Reshaping a nanobody surface against a DUF2283 domain-containing protein

A binder for this target has to solve a problem of mixed chemistry. The surface it faces is built largely from strands and loops, and it sets acidic side chains close to a basic stretch, with nonpolar patches in between. A side chain that suits one spot may be wrong for its neighbor, so charge, size and polarity all have to be placed with care. The target is a DUF2283 domain-containing protein from Gemmatimonadaceae, and the binder is a nanobody, a single antibody domain that makes contact mainly through three loops, CDR1, CDR2 and CDR3. Every structure and every outcome described here is computed by a structure prediction model, and none has been checked at the bench.

Target sequence: MKWTYDPSVDALMITLLPGKRSKRAEELRPGLICDFDAAGHPISIEILEASSHLPLKNLERLPLPGVMLTLLEASRRAGLDPATLRQQIHNKRLRATKRRREWWVDPSALQDYLDSRAPQGRRNGRKNSARRPVTY

Starting nanobody: QVQLVESGGGLVQPGGSLRLSCAASGFTLSDYSMYWVRQAPGKGPEWLSHMARGSDFTKYTDSVKGRFTISRDNAKNTLYLQMNSLKPDDTAVYYCVALNYDDGNQHYWGQGTQVTVSS

The predicted pose of the binder on its target:
Amino acid sequence: MKWTYDPSVDALMITLLPGKRSKRAEELRPGLICDFDAAGHPISIEILEASSHLPLKNLERLPLPGVMLTLLEASRRAGLDPATLRQQIHNKRLRATKRRREWWVDPSALQDYLDSRAPQGRRNGRKNSARRPVTY
Amino acid sequence: QVQLVESGGGLVQPGGSLRLSCAASGFTLSDYSMYWVRQAPGKGPEWLSHMARGSDFTKYTDSVKGRFTISRDNAKNTLYLQMNSLKPDDTAVYYCVALNYDDGNQHYWGQGTQVTVSS
Repeated sequence: MKWTYDPSVDALMITLLPGKRSKRAEELRPGLICDFDAAGHPISIEILEASSHLPLKNLERLPLPGVMLTLLEASRRAGLDPATLRQQIHNKRLRATKRRREWWVDPSALQDYLDSRAPQGRRNGRKNSARRPVTY
Repeated sequence: QVQLVESGGGLVQPGGSLRLSCAASGFTLSDYSMYWVRQAPGKGPEWLSHMARGSDFTKYTDSVKGRFTISRDNAKNTLYLQMNSLKPDDTAVYYCVALNYDDGNQHYWGQGTQVTVSS
């Protein structure tokens, strides 16, 4: 079960069954949309206007949207060598999970690390709006 | 490879109408939760309308309810926003947004189309 909050559209997303295709959607409560697969299982919940229903401070603690990155994918996104990121994982400055001898990095963890870097390399050229060209 | 391209923006007088289009490529639009969002100069993004994936369920924010209509043409893989009774306050860049549950709930944004409502 995965929870994400995207402040750019003010939507909370809950993935119940990953990889399932939605057959139908139903509004269970105003602004609460549940998707169902062909067998009738609930697969996801989308909460529209989430900050009107839940405290913004709690929403902002949820992961941003994104899929887990391999170390190579994270290094390419960050513009850094994989060895540099591996060192930061060992130094506990970059959160990651090791599975089958590979490091996997949450995009939000990578962004938190990039936000915490030295000022000259962190702010300028930052792709904070790469998926959301508009910011508020 | 996933791409959304908005079009149909322009200059229109108050009380006029426009129809925005959002052409999707690299994915089947009806598999995605779709949004229309606008951003006026100096303001944050404003959610306007939603269309649920796999169904015709739609929802609107109060400021556009009754004036704007979201629709989808699956054969053309295109989302629309019909905007009627336009007001100067509707002046903004309009974006279509797709949510992919299988891609970590990422939102994919188009480049936007400018709508200007002015005398």

Residues are numbered sequentially along each chain, not by an antibody scheme. On the target, Asp6, Glu27, Asp35 and Glu46 supply negative charge, Arg21, Lys23 and Arg24 supply positive charge, and Ala11, Met13, Ile33 and Leu48 are nonpolar. In the starting model, the nanobody's Arg53 and Lys59 form salt bridges with the target's Asp35 and Glu27, while its CDR3 lies along Met13 and Asp6. Each mutant below is compared with the current lead, the best design up to that point.

The first mutant carries two CDR3 swaps, L99F and G104Y. In the starting nanobody, Leu99 rests against the target's Met13, and Gly104 forms a backbone-to-backbone hydrogen bond with Gly66. The pair is predicted to bind worse, so the starting design remains the current lead. The model does not settle on a reliable pose, so the new contacts can't be read. Both swaps add bulk, which may be hard to fit here, but nothing shows which one matters.

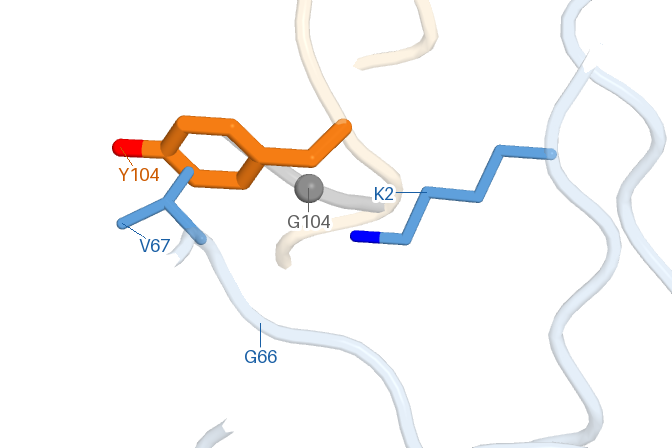
Close-up of G104Y laid onto the earlier design's pose, with the old side chain in gray, the new one in orange and the target's Lys2, Gly66 and Val67 in blue. Dashes in these pictures mark polar contacts in a single prediction; the discussion ignores those that don't recur across predictions.

The next mutant combines G54E and K59N in CDR2 with H107W in CDR3. Gly54 only comes near the target's Lys23 and Arg24. Lys59 forms the salt bridge with Glu27 and lies against Gly31 and Leu48, and His107 hydrogen-bonds to Asp6 while resting on Asp6 and Val9. Together the three swaps are predicted to be damaging, and the lead does not change. Again no dependable pose emerges. One likely contributor is K59N, because asparagine has no charge with which to answer Glu27.

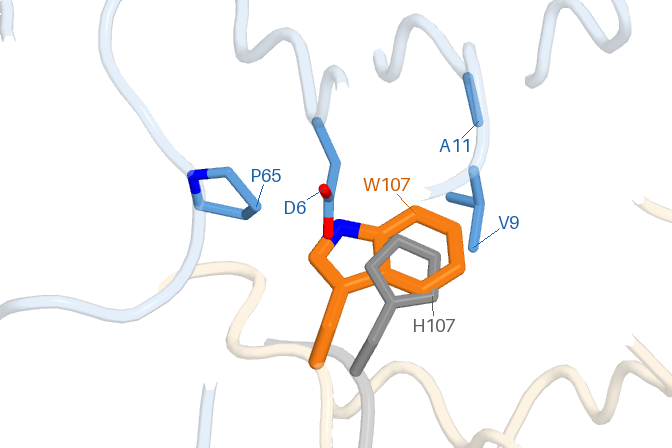
Close-up of H107W, with the target's Asp6, Val9, Ala11 and Pro65.

The third mutant brings F57I in CDR2 together with G104R and H107N in CDR3. Phe57 lies against the target's Glu27 and Ile33, Gly104 still has its backbone pairing with Gly66, and His107 has its contacts with Asp6 and Val9. This combination is predicted to bind better and becomes the current lead. Ile57 now rests on Ala25, Glu26, Glu27 and Ile33. The side chain of Asn107 hydrogen-bonds to the backbone of Pro65, and its own backbone bonds to Ser108. Arg104 makes only loose contact near Gly19 and Val67. The whole pose shifts, bringing the nanobody's Trp47 onto Val9 but costing Asn105 its hydrogen bonds to Thr4 and Thr15. A compact nonpolar side chain plausibly suits the ground around Ala25 and Ile33, though the three swaps can't be separated.

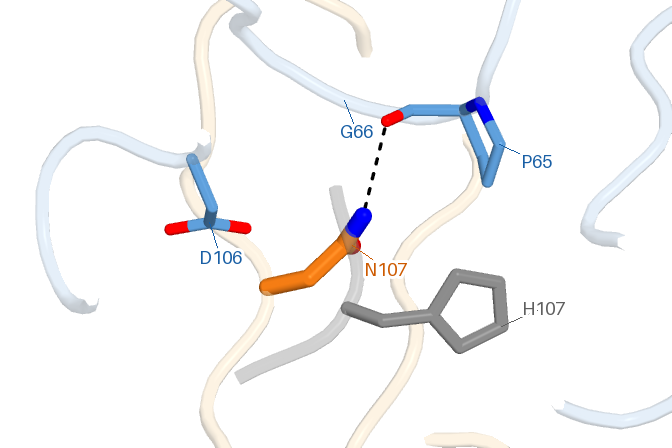
Close-up of H107N, with the old binder laid onto the new pose and the target's Pro65, Gly66 and Asp106.

Now D31N in CDR1 is paired with G54R in CDR2. Asp31 forms a salt bridge with the target's Arg21, and Gly54 sits near Lys23, Arg24 and Ala25. The double mutant is predicted to destabilize the complex strongly, and the lead stays as it is. No trustworthy pose is available to explain this. Charge offers a likely reason: one swap removes a negative charge and the other adds a positive one, both facing a basic stretch of the target.

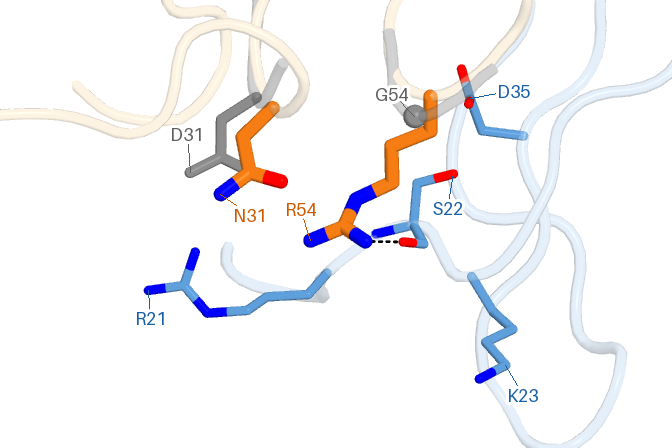
Close-up of G54R and D31N, with the target's Arg21, Ser22, Lys23 and Asp35.

The fifth mutant has one swap in each loop: S33Y, G54S and N105Q. Ser33 hydrogen-bonds to the target's Glu46, Gly54 touches its basic neighbors only lightly, and Asn105 pairs backbone to backbone with Val67. The set is predicted to be advantageous, and it is carried forward as the new lead. Tyr33 lies against Met13, Asp35 and Glu46 and hydrogen-bonds to Asp35 and Ser44. The side chain of Ser54 bonds to the backbone of Ser22, and Gln105 keeps the backbone pairing with Val67. Some contacts are given up, including that of Tyr35 with Leu48. Tyrosine probably helps by offering both an aromatic ring and a polar hydroxyl to a site that mixes methionine with polar residues.

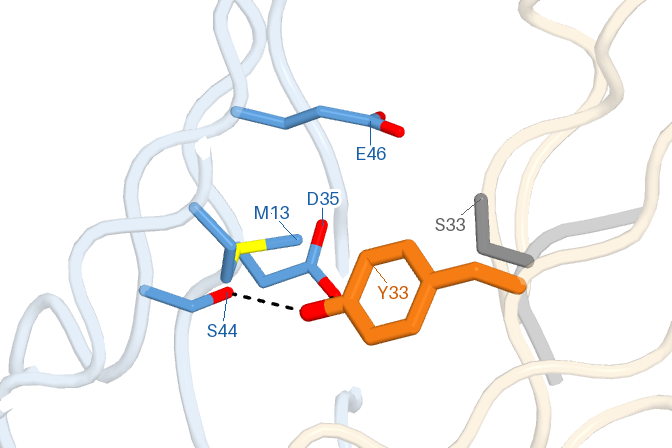
Close-up of S33Y, with the target's Met13, Asp35, Ser44 and Glu46.

Next come Y35R in CDR1, R53A in CDR2 and N107V in CDR3. Tyr35 rests on Val9 and hydrogen-bonds to Glu46, Arg53 lies against Ser22 and forms the salt bridge with Asp35, and Asn107 bonds to the backbone of Pro65. The triple mutant is predicted to bind far worse, so it is set aside. Arg35 does gain a salt bridge with Glu46, and Val107 rests on Pro65, but Ala53 is left with only a faint contact with Asp35. The pose shifts too, and Ser54 loses its bond to Ser22. The likeliest cost is at position 53, where alanine has no charge to pair with Asp35.

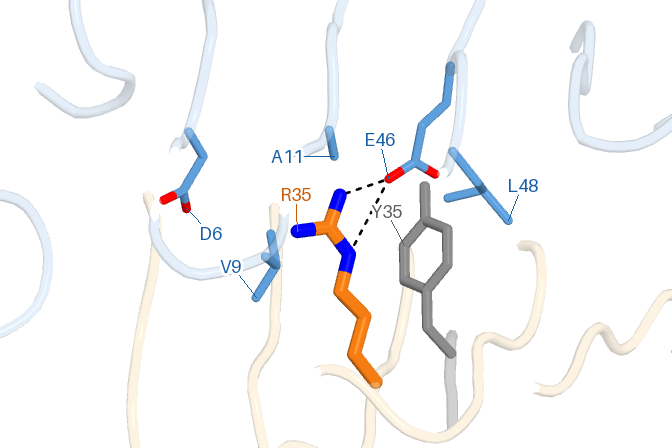
Close-up of Y35R, with the target's Asp6, Val9, Ala11, Glu46 and Leu48.

Another mutant joins Y33S and S54G, which restore the starting residues at those positions, with N107R. At stake are Tyr33's contacts with Met13, Asp35, Ser44 and Glu46, Ser54's bond to Ser22, and Asn107's bond to Pro65. The result is predicted to bind worse, and the lead holds. Ser33 returns to a hydrogen bond with Glu46, and Gly54 makes only slight contact. Arg107, by contrast, forms salt bridges with Asp6 and Asp106 and a hydrogen bond to Ser8. Those added charge pairs apparently do not repay what is lost elsewhere, including Leu99's contact with Asp6 as the pose shifts.

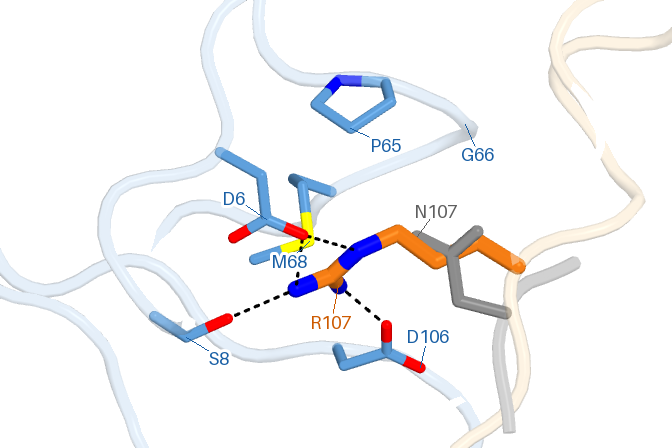
Close-up of N107R, with the target's Asp6, Ser8, Pro65, Gly66, Met68 and Asp106.

Two CDR3 swaps follow, L99Q and Y101D. Leu99 lies against the target's Asp6, and Tyr101 rests on Met13 and Pro65. Together they are predicted to be severely damaging, and neither is kept. Gln99 and Asp101 make only loose contacts, and Gln105 loses its backbone pairing with Val67. A small, charged aspartate is probably a poor replacement for an aromatic ring beside methionine and proline.

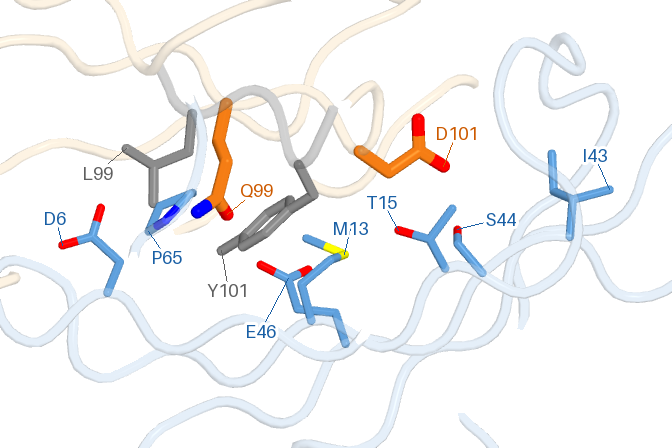
Close-up of Y101D and L99Q, with the target's Asp6, Met13, Thr15, Ile43, Ser44, Glu46 and Pro65.

The following mutant also works in CDR3, with Y101W and Q106Y. Tyr101 has the same contacts with Met13 and Pro65, and Gln106 lies against Pro107. The pair is predicted to stabilize the complex, and both swaps pass into the new lead. Trp101 spreads over Thr4, Tyr5, Asp6, Ala11, Met13 and Pro65, while Tyr106 reaches Val67 as well as Pro107. Nearby, Asn107 gains a hydrogen bond to Asp106. The larger aromatic surface is the likely benefit, although the two swaps are not tested apart.

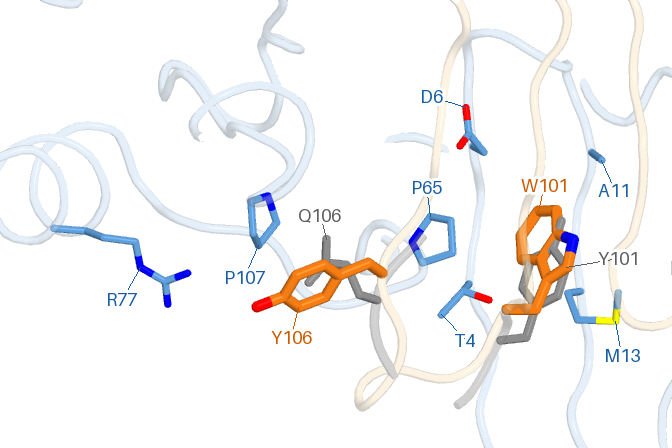
Close-up of Y101W and Q106Y, with the target's Thr4, Asp6, Ala11, Met13, Pro65, Arg77 and Pro107.

The tenth mutant carries Y33F, H50Y and N107E. Tyr33 rests on Met13 and Glu46 and hydrogen-bonds to Asp35 and Ser44. His50 hydrogen-bonds to Glu46 and lies against it and Leu48. Asn107 holds the backbone of Pro65 and also Asp106 through its side chain, and Ser108 through its backbone. The combination is predicted to be strongly destabilizing, and the lead is unchanged. With no reliable pose, the cause stays open, but Y33F removes the hydroxyl that tyrosine uses for its hydrogen bonds, which may be part of it.

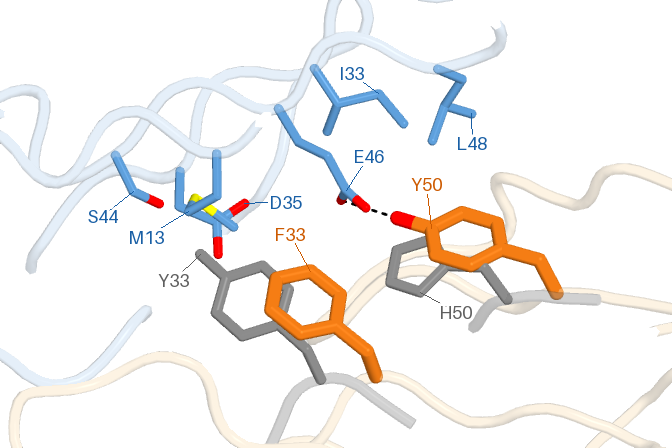
Close-up of H50Y and Y33F, with the target's Met13, Ile33, Asp35, Ser44, Glu46 and Leu48.

I57H in CDR2 and N107F in CDR3 make up the next mutant. Ile57 lies on Ala25, Glu26, Glu27 and Ile33, and Asn107 keeps the hydrogen bonds just described. The double mutant is predicted to bind much worse and is not carried forward. The modelled pose is too uncertain to show new contacts. A plausible factor is that phenylalanine's side chain cannot replace the hydrogen bonds of asparagine.

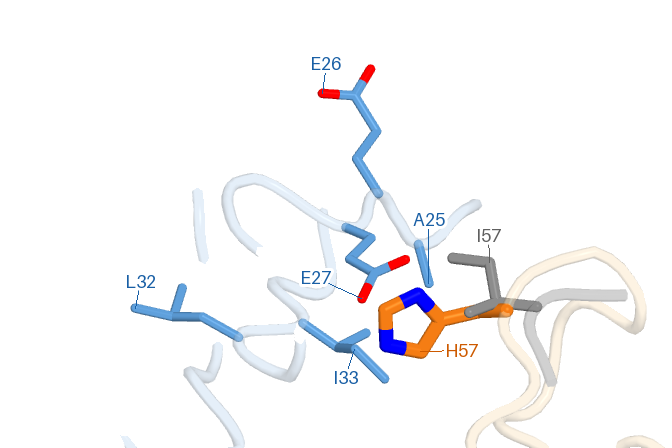
Close-up of I57H laid onto the earlier design's pose, with the target's Ala25, Glu26, Glu27, Leu32 and Ile33.

The twelfth mutant combines D31N, W101Y and N107R. Asp31 now has only a light contact with Arg21, Trp101 covers its broad patch from Thr4 to Pro65, and Asn107 is bonded as before. The outcome is predicted to be heavily damaging, and the lead stands. Asn31 sits much as Asp31 did. Arg107 again pairs with Asp6 and Asp106, but Tyr101 keeps only Met13, and the nanobody's Asp103 loses a salt bridge with Lys2. The shrinking of the aromatic contact at position 101 is the most visible loss.

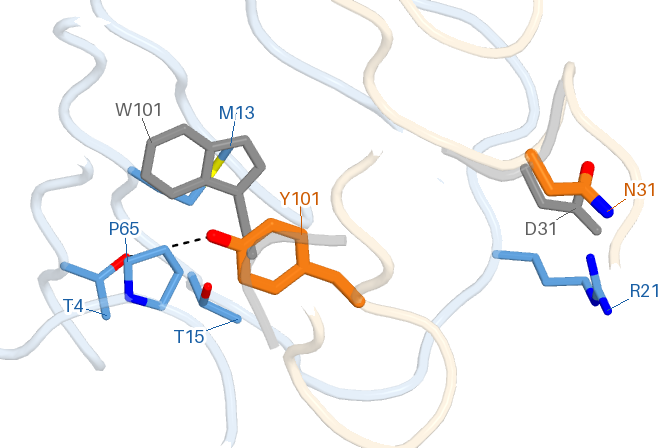
Close-up of W101Y and D31N, with the old binder laid onto the new pose and the target's Thr4, Met13, Thr15, Arg21 and Pro65.

Next, S54D is joined by R104Y and Y106A. Ser54 hydrogen-bonds to Ser22 and rests on it, Arg104 stays loosely near Gly19 and Val67, and Tyr106 lies against Val67 and Pro107. This mutant is predicted to bind far worse, leaving the lead in place. Tyr104 finds new contacts with Met68, Thr97, Arg99 and Trp104 of the target, yet Asp54 has only a weak contact with Ser22 and Ala106 has no steady one. Alanine's lack of a ring probably accounts for the loss at 106.

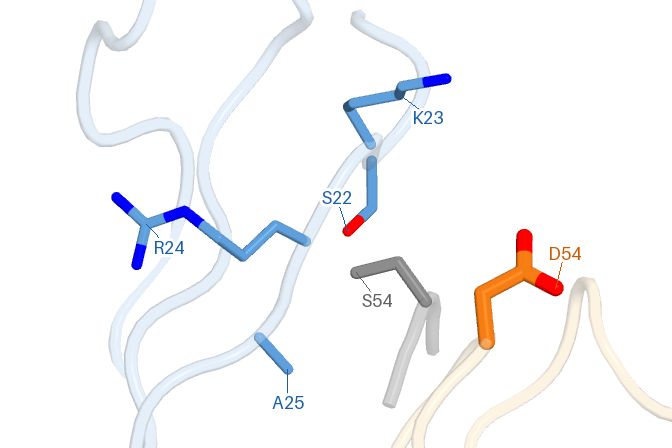
Close-up of S54D, with the target's Ser22, Lys23, Arg24 and Ala25.

K59I, R104Y and Q105V come next. Lys59 lies against Glu27 and Leu48 and holds its salt bridge with Glu27, Arg104 is loosely placed, and Gln105 pairs with the backbone of Val67. The triple mutant is predicted to be highly unfavorable and is dropped. Ile59 gains Ile33 but gives up the salt bridge, Tyr104 makes the same contacts as in the previous mutant, and Val105 no longer pairs with Val67. Tyr106 also loses both of its contacts. An uncharged side chain opposite Glu27 is one likely weakness among several.

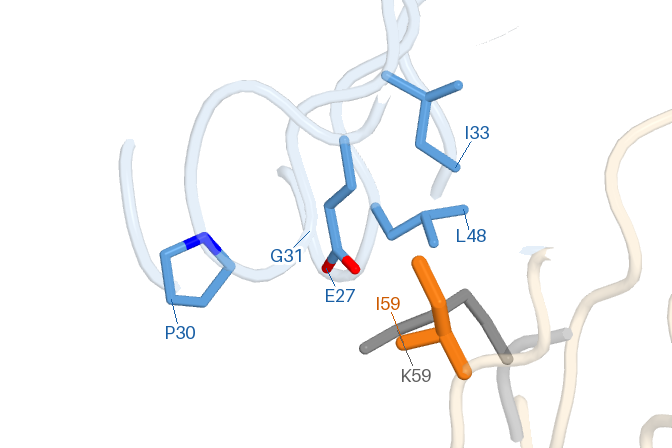
Close-up of K59I, with the target's Glu27, Pro30, Gly31, Ile33 and Leu48.

The last mutant brings Y33L, S54N and N107E. The residues replaced are the Tyr33 that bonds to Asp35 and Ser44, the Ser54 that bonds to Ser22, and the Asn107 that bonds to Pro65, Asp106 and Ser108. It too is predicted to be strongly damaging, and it is not kept. No firm pose supports a detailed account. Glutamate at 107 would place a negative charge near Asp106, which may contribute.

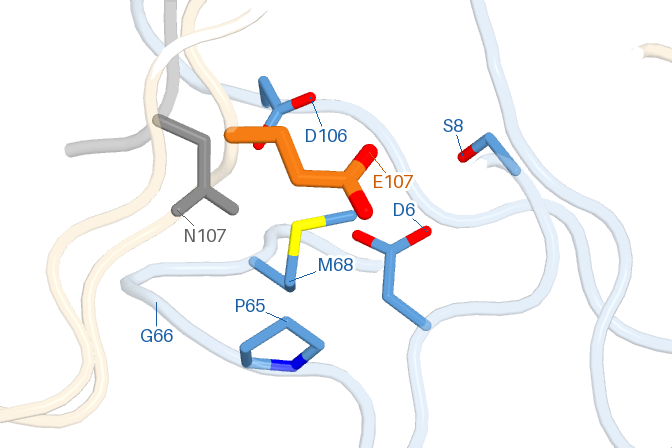
Close-up of N107E laid onto the earlier design's pose, with the target's Asp6, Ser8, Pro65, Gly66, Met68 and Asp106.

The best design overall is therefore the one that gained Y101W and Q106Y. It differs from the start by S33Y, G54S, F57I, Y101W, G104R, N105Q, Q106Y and H107N, and it is predicted to bind far better than the starting nanobody.

Final nanobody: QVQLVESGGGLVQPGGSLRLSCAASGFTLSDYYMYWVRQAPGKGPEWLSHMARSSDITKYTDSVKGRFTISRDNAKNTLYLQMNSLKPDDTAVYYCVALNWDDRQYNYWGQGTQVTVSS

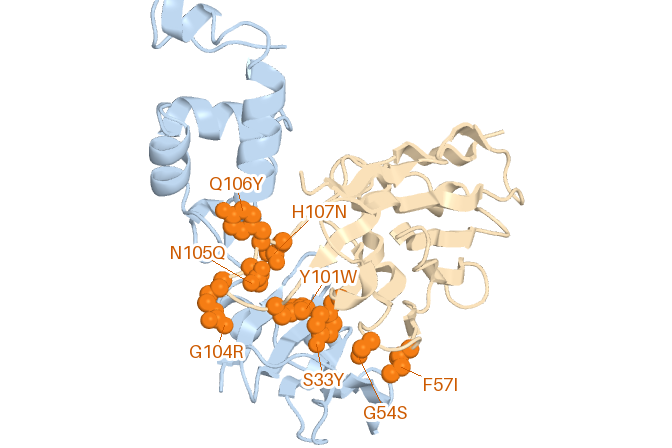
The whole final complex, with the target in pale blue, the binder in pale orange and the side chains that differ from the start as orange spheres.

What does this target want from a binder? The predictions favor a large aromatic side chain at 101, where tryptophan covers the patch around Met13 and Pro65, and a tyrosine at 33, whose ring and hydroxyl serve Met13, Asp35 and Ser44 together. They favor positive charge opposite the target's acids, with Arg53 facing Asp35 and Lys59 facing Glu27; every mutant that removes one of these charges does worse. At 57, compact nonpolar isoleucine fits beside Ala25 and Ile33. At 54, small polar serine reaches Ser22, and glycine, glutamate, aspartate, asparagine and arginine all appear in weaker mutants. At 107, asparagine bonds to Pro65 and Asp106, while even an arginine with two salt bridges never appears in an improved design. Tyrosine at 106 adds contact with Val67 and Pro107, and position 105 matters mainly through its backbone pairing with Val67.

The predictions advise against extra positive charge near Arg21, Lys23 and Arg24, small or acidic residues at 101, and tyrosine at 104, where the role of arginine itself remains unclear. Because no swap is tested alone, each of these preferences belongs partly to the company it kept, and the safest next step is to separate them.